# Antibody mutations at a helix, strand and loop surface of IscA

The antibody Fv in this series covered a patch of the iron-binding protein IscA from Pseudomonadota, made up of a short helical stretch, neighbouring strands and an acidic loop. The surface mixed exposed hydrophobic side chains with polar and charged ones. All structures and binding changes described here were predicted by computation, not observed in an experiment.

Target sequence: MTVKLTESAAHRVASYLQKRGHGVGLRVGVKKTGCSGYAYQLDYADQVEDGDVVFEDRGVKLIVDNSSLPFVDGTEVDFVKDGLNEAFRFRNPNAKGECGCGESFNV

Starting design: VH: QVQLVQSGAEVKKPGSSVKVSCKASGYTFTDYPMHWVRQAPGQGLEWIGVIDNELGLAAYNQKFKGRATITADKSTSTAYMELSSLRSEDTAVYYCARRDDSKYSPTDGFDVWGQGTLVTVSS VL: QIQLTQSPSSLSASVGDRVTITCSASSSVKSIYWYQQKPGKAPKAWIYKTSNLQSGVPSRFSGSGSGTDYTLTISSLQPEDFATYYCQQARYLPFTFGGGTKVEIK

Predicted complex (target, then binder):
């Protein structure tokens, strides 16, 4: 299993990197939020660093540091528009009845 | 000086559970994830899973998902691995191992191992 | 999951011999980690990221390879090199190990 993108997410990332004019891909990780929560973290990456694992899906590089890899493995990154709101969403295809834990983050 | 010390050997009956402890010393427990690897007698090594000691978040080899539970106690610098519904094929030495994934000069390998805990499952 | 096939599964060699152990991955894994294990002991980190010797590992050991094919070489076998050597990949979950290569002295 790896980290994957929907077609919508891949188009969003590719479009943004092209407009930005630099960057090699999308960095995916986890971070602690507050005292008891976790969130997926997405960043646009300018380089692959030592200790990163690189996947490609739909023409986009997905960059995961080694320490995050076990915890993001099997996740699908989606990009959704809901009226005026646009956000990346995460789904674990092995989890049933998604818990409604849509994550938002800085990119 | 960096050291992982595991709990002692255990003999278990099929269908029961075992919980192995791994106490870390000589480094900051929450800076490194703790992995669990087992080795059946005369066999190779098999990865069970990992816990991020800072986040308390665990991930598992799918082979063990549903039976294995990996936890950590930050206050005692101790990680635990519990395996339920034991079978004779679960007889193995269970190791905890630290992965060197520090930001500054990570090797990304398992650089420190516990001494191992023999779990014997016999009917 | 990624299968790592080590070859040979065991070997006997004389002190001073050059020994080569191979590790073949079912898919490209980018790099390989090697561990040394002596009977009754935990594995020890030996070579990381294909070619880098762990601290304290003698310079007679070397690692090389890329893609799916990797090797560990001992240029002049010594009595203390009796052990089983395991390769390991950490690119894809689950992390997997090779079946091991047992090195014995004649």
């Amino acid at each position: 299993m790896t980290v994957k993108l929907t077609e919508s997410a891949a188009h969003r990332v590719a479009s943004y990197l092209q407009k930005r004019g630099h960057g090699v891909g999308l960095r995916v990780g986890v971070k602690k939020t507050g005292c008891s929560g976790y969130a997926y973290q997405l960043d646009y990456a300018d380089q692959v660093e030592d200790g990163d694992v690189v996947f490609e899906d739909r023409g986009v590089k997905l960059i995961v540091d080694n320490s995050s890899l076990p915890f993001v493995d099997g996740t699908e990154v989606d990009f959704v528009k809901d009226g005026l709101n646009e956000a990346f969403r995460f789904r674990n295809p092995n989890a049933k009845g998604e818990c409604g834990c849509g994550e938002s983050f800085n990119v | 000086q960096v050291q992982l010390v595991q709990s002692g050997a255990e003999v278990k009956k099929p269908g029961s559970s075992v919980k192995v402890s791994c106490k870390a010393s000589g480094y900051t427990f929450t800076d490194y994830p703790m992995h669990w690897v087992r080795q059946a007698p005369g066999q190779g090594l098999e990865w069970i899973g990992v816990i991020d000691n800072e986040l308390g978040l665990a991930a598992y080899n799918q082979k063990f998902k549903g039976r294995a539970t990996i936890t950590a106690d930050k206050s005692t610098s101790t990680a635990y691995m519990e395996l339920s519904s034991l079978r004779s094929e679960d007889t193995a030495v269970y190791y905890c191992a630290r992965r060197d994934d520090s930001k500054y000069s990570p090797t990304d390998g398992f650089d420190v191992w516990g001494q191992g805990t023999l779990v014997t499952v016999s009917s | 999951q990624i299968q790592l096939t080590q070859s040979p599964s065991s070997l006997s060699a004389s002190v001073g011999d050059r020994v080569t152990i191979t590790c073949s991955a079912s898919s490209s894994v980018k790099s390989i980690y090697w561990y040394q294990q002596k009977p009754g002991k935990a594995p020890k980190a030996w070579i990381y990221k294909t070619s880098n010797l762990q601290s304290g590992v003698p310079s007679r050991f070397s690692g090389s390879g890329s893609g799916t094919d990797y090797t560990l070489t001992i240029s002049s076998l010594q009595p203390e090199d009796f052990a089983t050597y395991y390769c390991q990949q950490a690119r894809y979950l689950p992390f997997t190990f090779g079946g091991g290569t047992k090195v014995e002295i004649k």

Residues are numbered sequentially along each chain, not by an antibody scheme. Binder residues are labelled heavy or light, and all others belong to IscA.

## Heavy D52Q

Heavy Asp52, in CDR-H2, rested against Phe71. With glutamine there, predicted affinity fell sharply. No reliable pose emerged, so the longer, neutral side chain may have fitted this loop poorly.

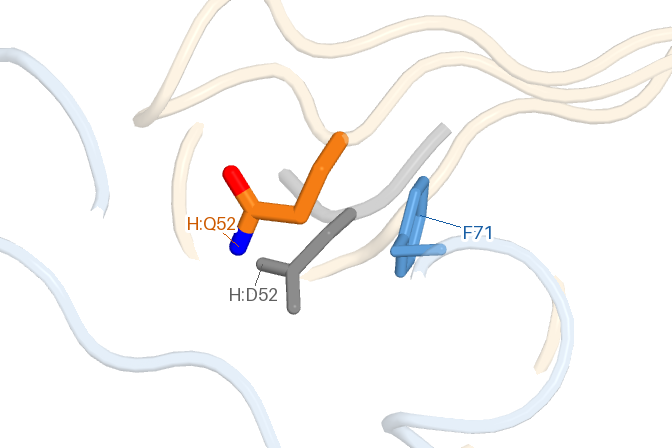
Heavy D52Q beside Phe71, with the old side chain gray, the new one orange and target residues blue. Throughout, dashed lines are the polar contacts of just the one model drawn; a bond that most other predictions lack is treated as absent in the text.

## Heavy D108Y

Heavy Asp108, in CDR-H3, touched Asn66 and hydrogen-bonded to it. Tyrosine was predicted to strengthen binding greatly, and this became the best design so far. The ring kept the packing without the hydrogen bond, while heavy Arg99 gained a hydrogen bond to Asn66 and heavy Asp101 traded packing on Ser67 for one. Replacing a charge with a broad ring may have helped settle the loop.

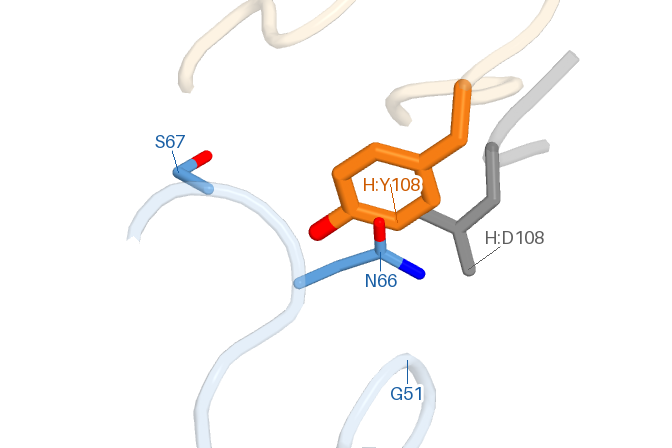
Heavy D108Y with Gly51, Asn66 and Ser67.

## Heavy L55D

Heavy Leu55, in CDR-H2, lay against Lys32. Aspartate made the modelled interaction much weaker, and the complex could not be placed with confidence. Although an acid can pair with lysine, this position probably needed nonpolar packing.

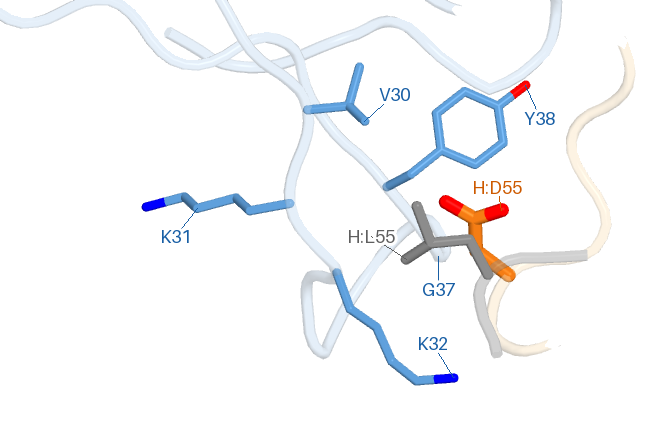
Heavy L55D, laid onto the earlier pose, near Lys32, Gly37 and Tyr38.

## Heavy R99Q

Heavy Arg99, in CDR-H3, hydrogen-bonded to both the backbone and the side chain of Asn66. Predicted affinity dropped steeply with glutamine, leaving no dependable pose. Glutamine also donates hydrogen bonds, but perhaps lacked the necessary reach or charge.

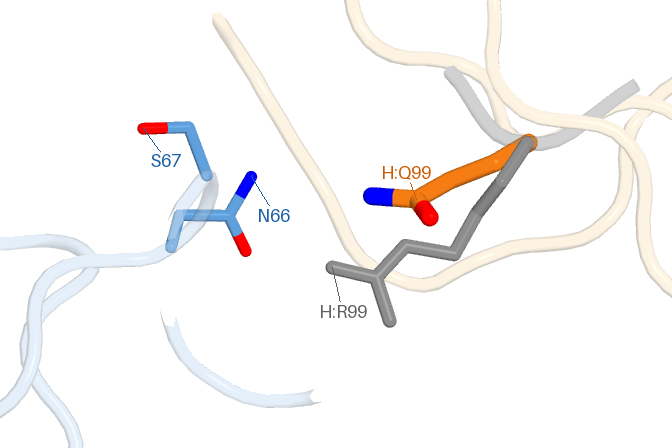
Heavy R99Q with Asn66 and Ser67.

## Heavy R99E

The same arginine, with its bonds to Asn66, was changed to glutamate. This was predicted to weaken binding severely, and the docking was uncertain. A carboxylate cannot replace arginine as a donor, and it may also have repelled heavy Asp101.

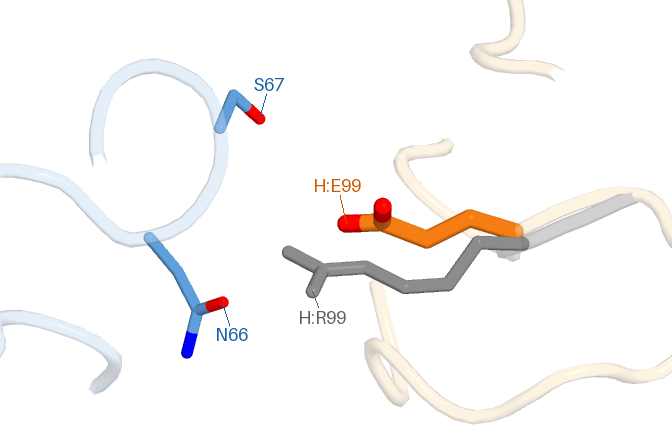
Heavy R99E, laid onto the earlier pose, near Asn66 and Ser67.

## Heavy D52I

Isoleucine replaced heavy Asp52 next to Phe71. The modelled interaction became far weaker, with no trustworthy arrangement of the chains. Since polar and hydrophobic replacements both fared badly, aspartate's small size or charge likely mattered.

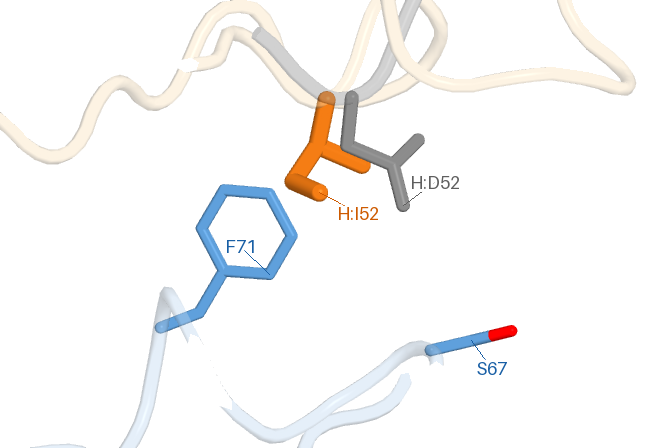
Heavy D52I, laid onto the earlier pose, near Ser67 and Phe71.

## Heavy Y108L

Heavy Tyr108, which leaned on Asn66, became leucine. Predicted affinity fell a long way. Leucine touched Gly51 and Asn66, and heavy Arg99 added packing against Asn66, so the contacts did not explain the loss.

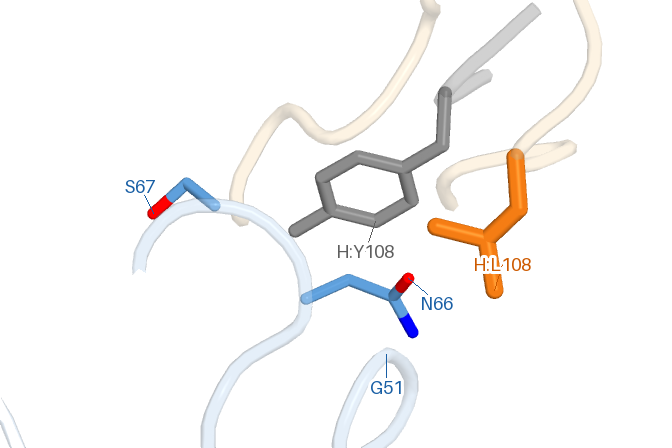
Heavy Y108L with Gly51, Asn66 and Ser67.

## Heavy Y108M

Methionine took the place of the same tyrosine beside Asn66. The modelled interaction got much weaker. Methionine reached Asn66 and Ser67, but among mixed changes elsewhere, heavy Asp101 lost its hydrogen bond to Ser67 and light Tyr92 left Phe55. A flexible chain apparently could not stand in for the rigid ring.

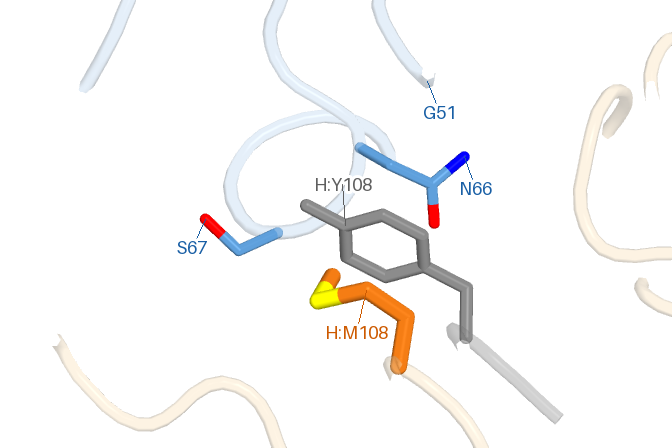
Heavy Y108M with Gly51, Asn66 and Ser67.

## Heavy L57G

Heavy Leu57, in CDR-H2, sat against Tyr38 and Phe71. With glycine, predicted affinity rose, making heavy L57G/D108Y the best design so far. Glycine only grazed Pro70 and Phe71, but the pose shifted. Heavy Asp52 and heavy Glu54 formed salt bridges with Lys32, which no longer lay near the like charge of heavy Lys74. Removing bulk probably allowed better charge pairing, outweighing the Phe71 contacts lost by heavy Val50 and heavy Ala59.

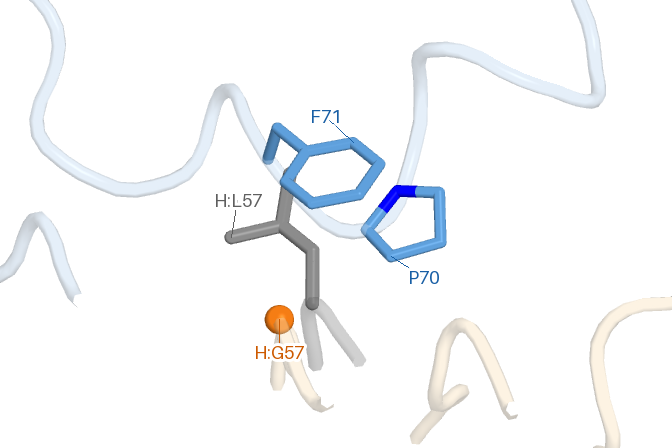
Heavy L57G near Pro70 and Phe71, with the old binder laid onto the new pose.

## Light F95I

Light Phe95, in CDR-L3, contacted Val53 in the shifted pose. Isoleucine was predicted to weaken binding greatly and gave no convincing complex. The shorter, branched side chain may have left the ring's space unfilled.

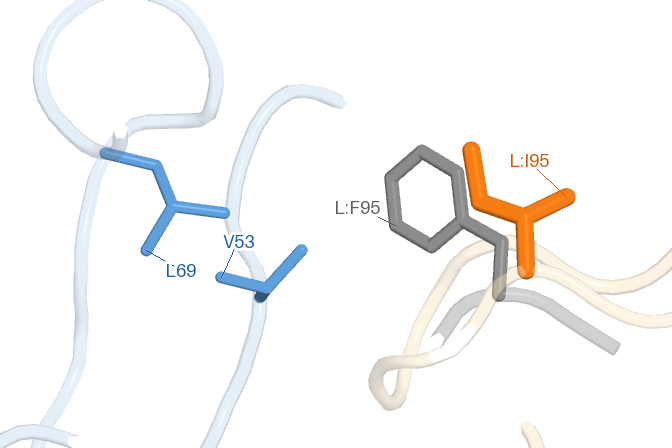
Light F95I with Val53 and Leu69.

## Light L93V

Light Leu93, in CDR-L3, nestled among Met1, Val53, Phe55 and Leu69. Valine left predicted affinity essentially unchanged and was not kept. It lost Val53 but held the others, while light Phe95 gained Leu69, which may have compensated.

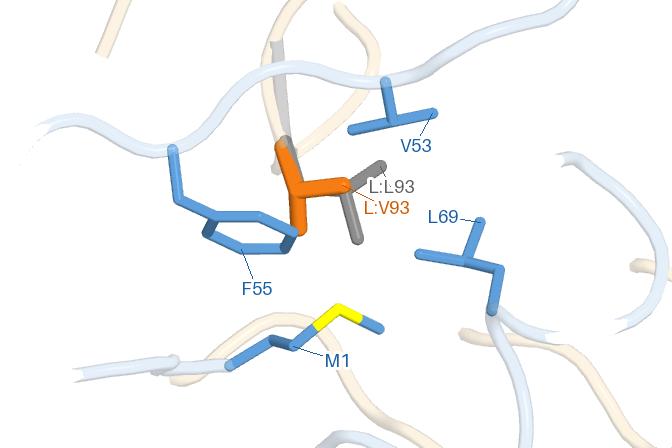
Light L93V with Met1, Val53, Phe55 and Leu69.

## Light F95W

Light Phe95, against Val53, was enlarged to tryptophan. The modelled interaction got weaker. The new ring only brushed Val53 and Asn66, heavy Arg99 lost a hydrogen bond to Asn66, and CDR-H2 lost packing on Lys32 and Tyr38. The extra bulk may have disturbed the fit of both chains.

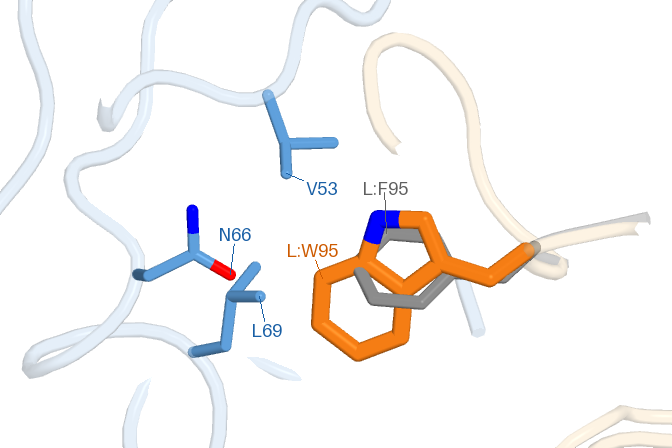
Light F95W with Val53, Asn66 and Leu69.

## Heavy Y108K

Heavy Tyr108 now lay against Asp50 and Gly51. Predicted affinity fell with lysine. Despite the nearby acid, lysine found no stable partner on the target, and heavy Glu54 lost its packing on Lys32. A flat ring seemed to suit this loop better than a complementary charge.

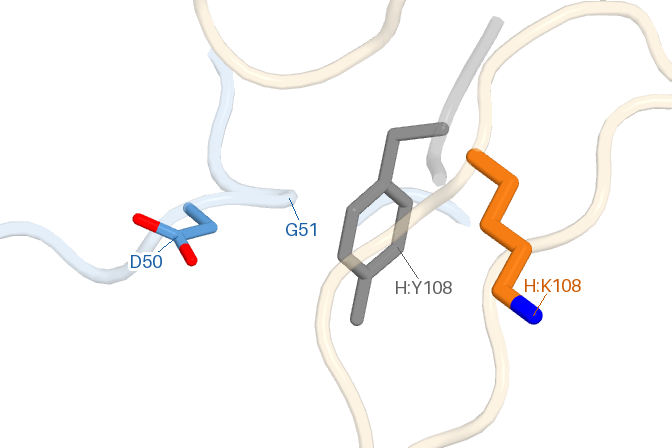
Heavy Y108K with Asp50 and Gly51.

## Heavy D101L

Heavy Asp101, in CDR-H3, touched and hydrogen-bonded to Asn66. Leucine was predicted to weaken binding. It packed against Asn66 and Ser67 without the hydrogen bond, and light Lys49 lost its salt bridge to Asp50. Nonpolar contact probably could not repay those polar losses.

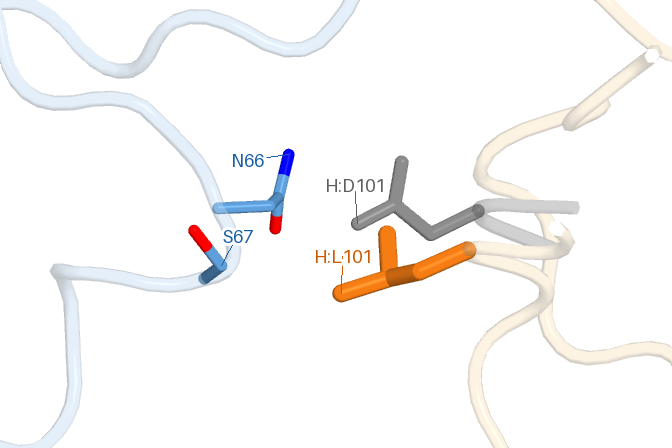
Heavy D101L with Asn66 and Ser67.

## Light A90L

Light Ala90, in CDR-L3, scarcely reached the target's Asp52 and Val53. With leucine the modelled interaction got stronger, and the mutation joined the best design so far. Leucine made equally little contact, but light Lys30 gained a hydrogen bond to the Val48 backbone and light Phe95 reached Leu69. The benefit was probably indirect, through packing within the antibody.

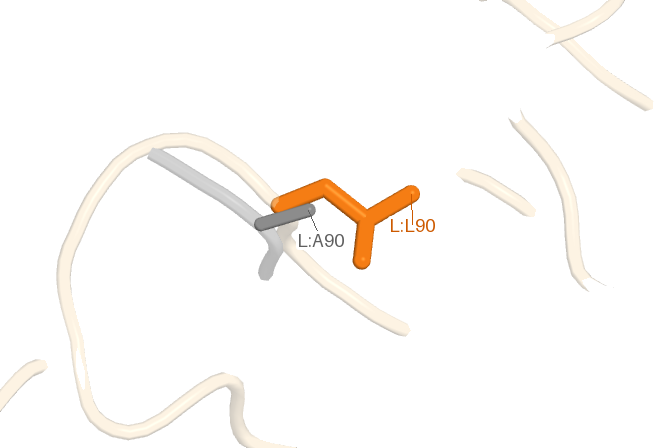
Light A90L, with no target residue close enough to be drawn.

## Heavy L55R

Heavy Leu55 now touched Lys32, Gly37 and Phe71. Arginine lowered predicted affinity. It retained only Phe71, heavy Asp52 lost its salt bridge to Lys32, and light Phe95 left Leu69. A positive charge likely disturbed the pairing around Lys32, and neither charge tried here could replace leucine.

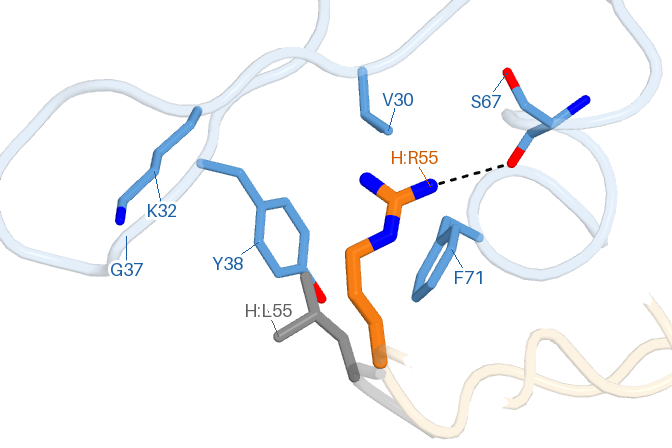
Heavy L55R with nearby target residues including Lys32, Gly37 and Phe71.

## Light L93H

Light Leu93 was seated against Val53, Phe55 and Leu69. Histidine made the modelled interaction far weaker, and no reliable pose was found. Its polar ring was probably a poor match for this hydrophobic patch.

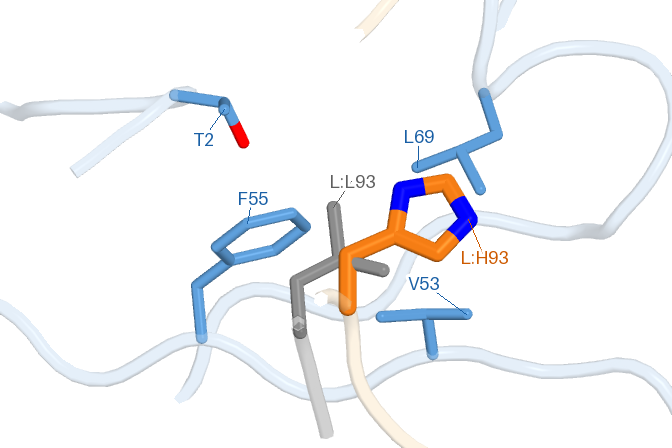
Light L93H, laid onto the earlier pose, near Thr2, Val53, Phe55 and Leu69.

## Light L93V on the light A90L background

Valine again replaced light Leu93, whose partners were Val53, Phe55 and Leu69. Predicted affinity held about level, and leucine stayed. Valine exchanged Val53 for Met1 and kept the other contacts, suggesting that either aliphatic side chain could serve.

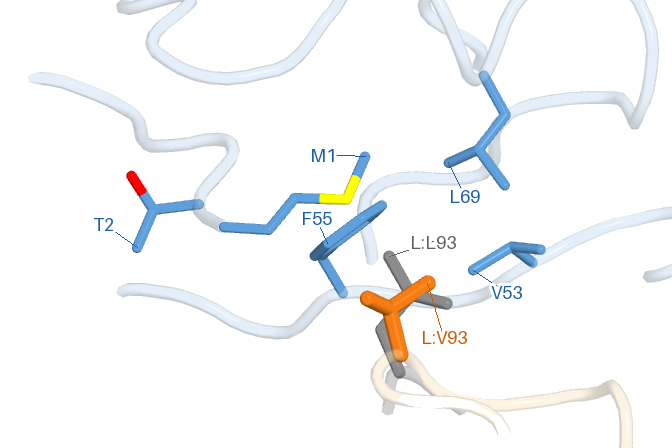
Light L93V with Met1, Thr2, Val53, Phe55 and Leu69.

## Heavy L57G/D108Y with light A90L

The best design overall carried these three mutations. Its predicted binding was far stronger than that of the start, and its interface was modelled with confidence.

Final design: VH: QVQLVQSGAEVKKPGSSVKVSCKASGYTFTDYPMHWVRQAPGQGLEWIGVIDNELGGAAYNQKFKGRATITADKSTSTAYMELSSLRSEDTAVYYCARRDDSKYSPTYGFDVWGQGTLVTVSS VL: QIQLTQSPSSLSASVGDRVTITCSASSSVKSIYWYQQKPGKAPKAWIYKTSNLQSGVPSRFSGSGSGTDYTLTISSLQPEDFATYYCQQLRYLPFTFGGGTKVEIK

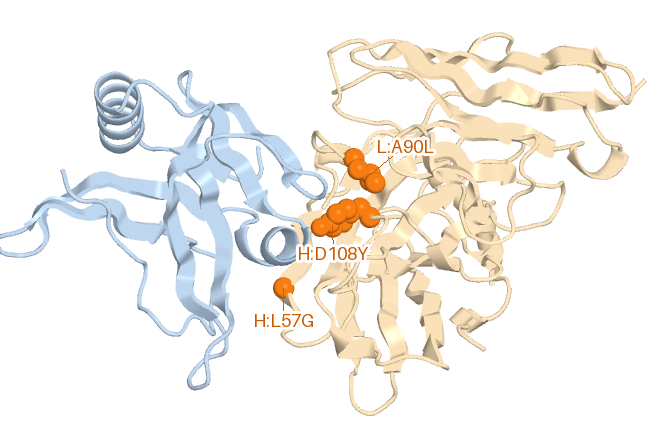
The final complex, with IscA pale blue, the binder pale orange and side chains that differ from the start as orange spheres.

## What the predictions favored on this surface

Around Asn66, the predictions favored hydrogen bonding from heavy Arg99 and heavy Asp101. At Lys32 they favored the acids heavy Asp52 and heavy Glu54, alongside nonpolar heavy Leu55. Glycine at heavy 57 appeared to make room for that arrangement.

The loop at Asp50 and Gly51 was best served by tyrosine at heavy 108, with light Lys30 and light Lys49 supplying salt bridges and light Arg91 bonding to the nearby backbone. The hydrophobic patch of Val53, Phe55 and Leu69 suited leucine or valine at light 93 and phenylalanine at light 95, probably supported indirectly by light Leu90.

The predictions argued against charge at heavy 55, histidine at light 93, a smaller or larger side chain at light 95, and nonaromatic residues at heavy 108. They also disfavored giving up heavy Asp52 or either hydrogen-bonding partner of Asn66.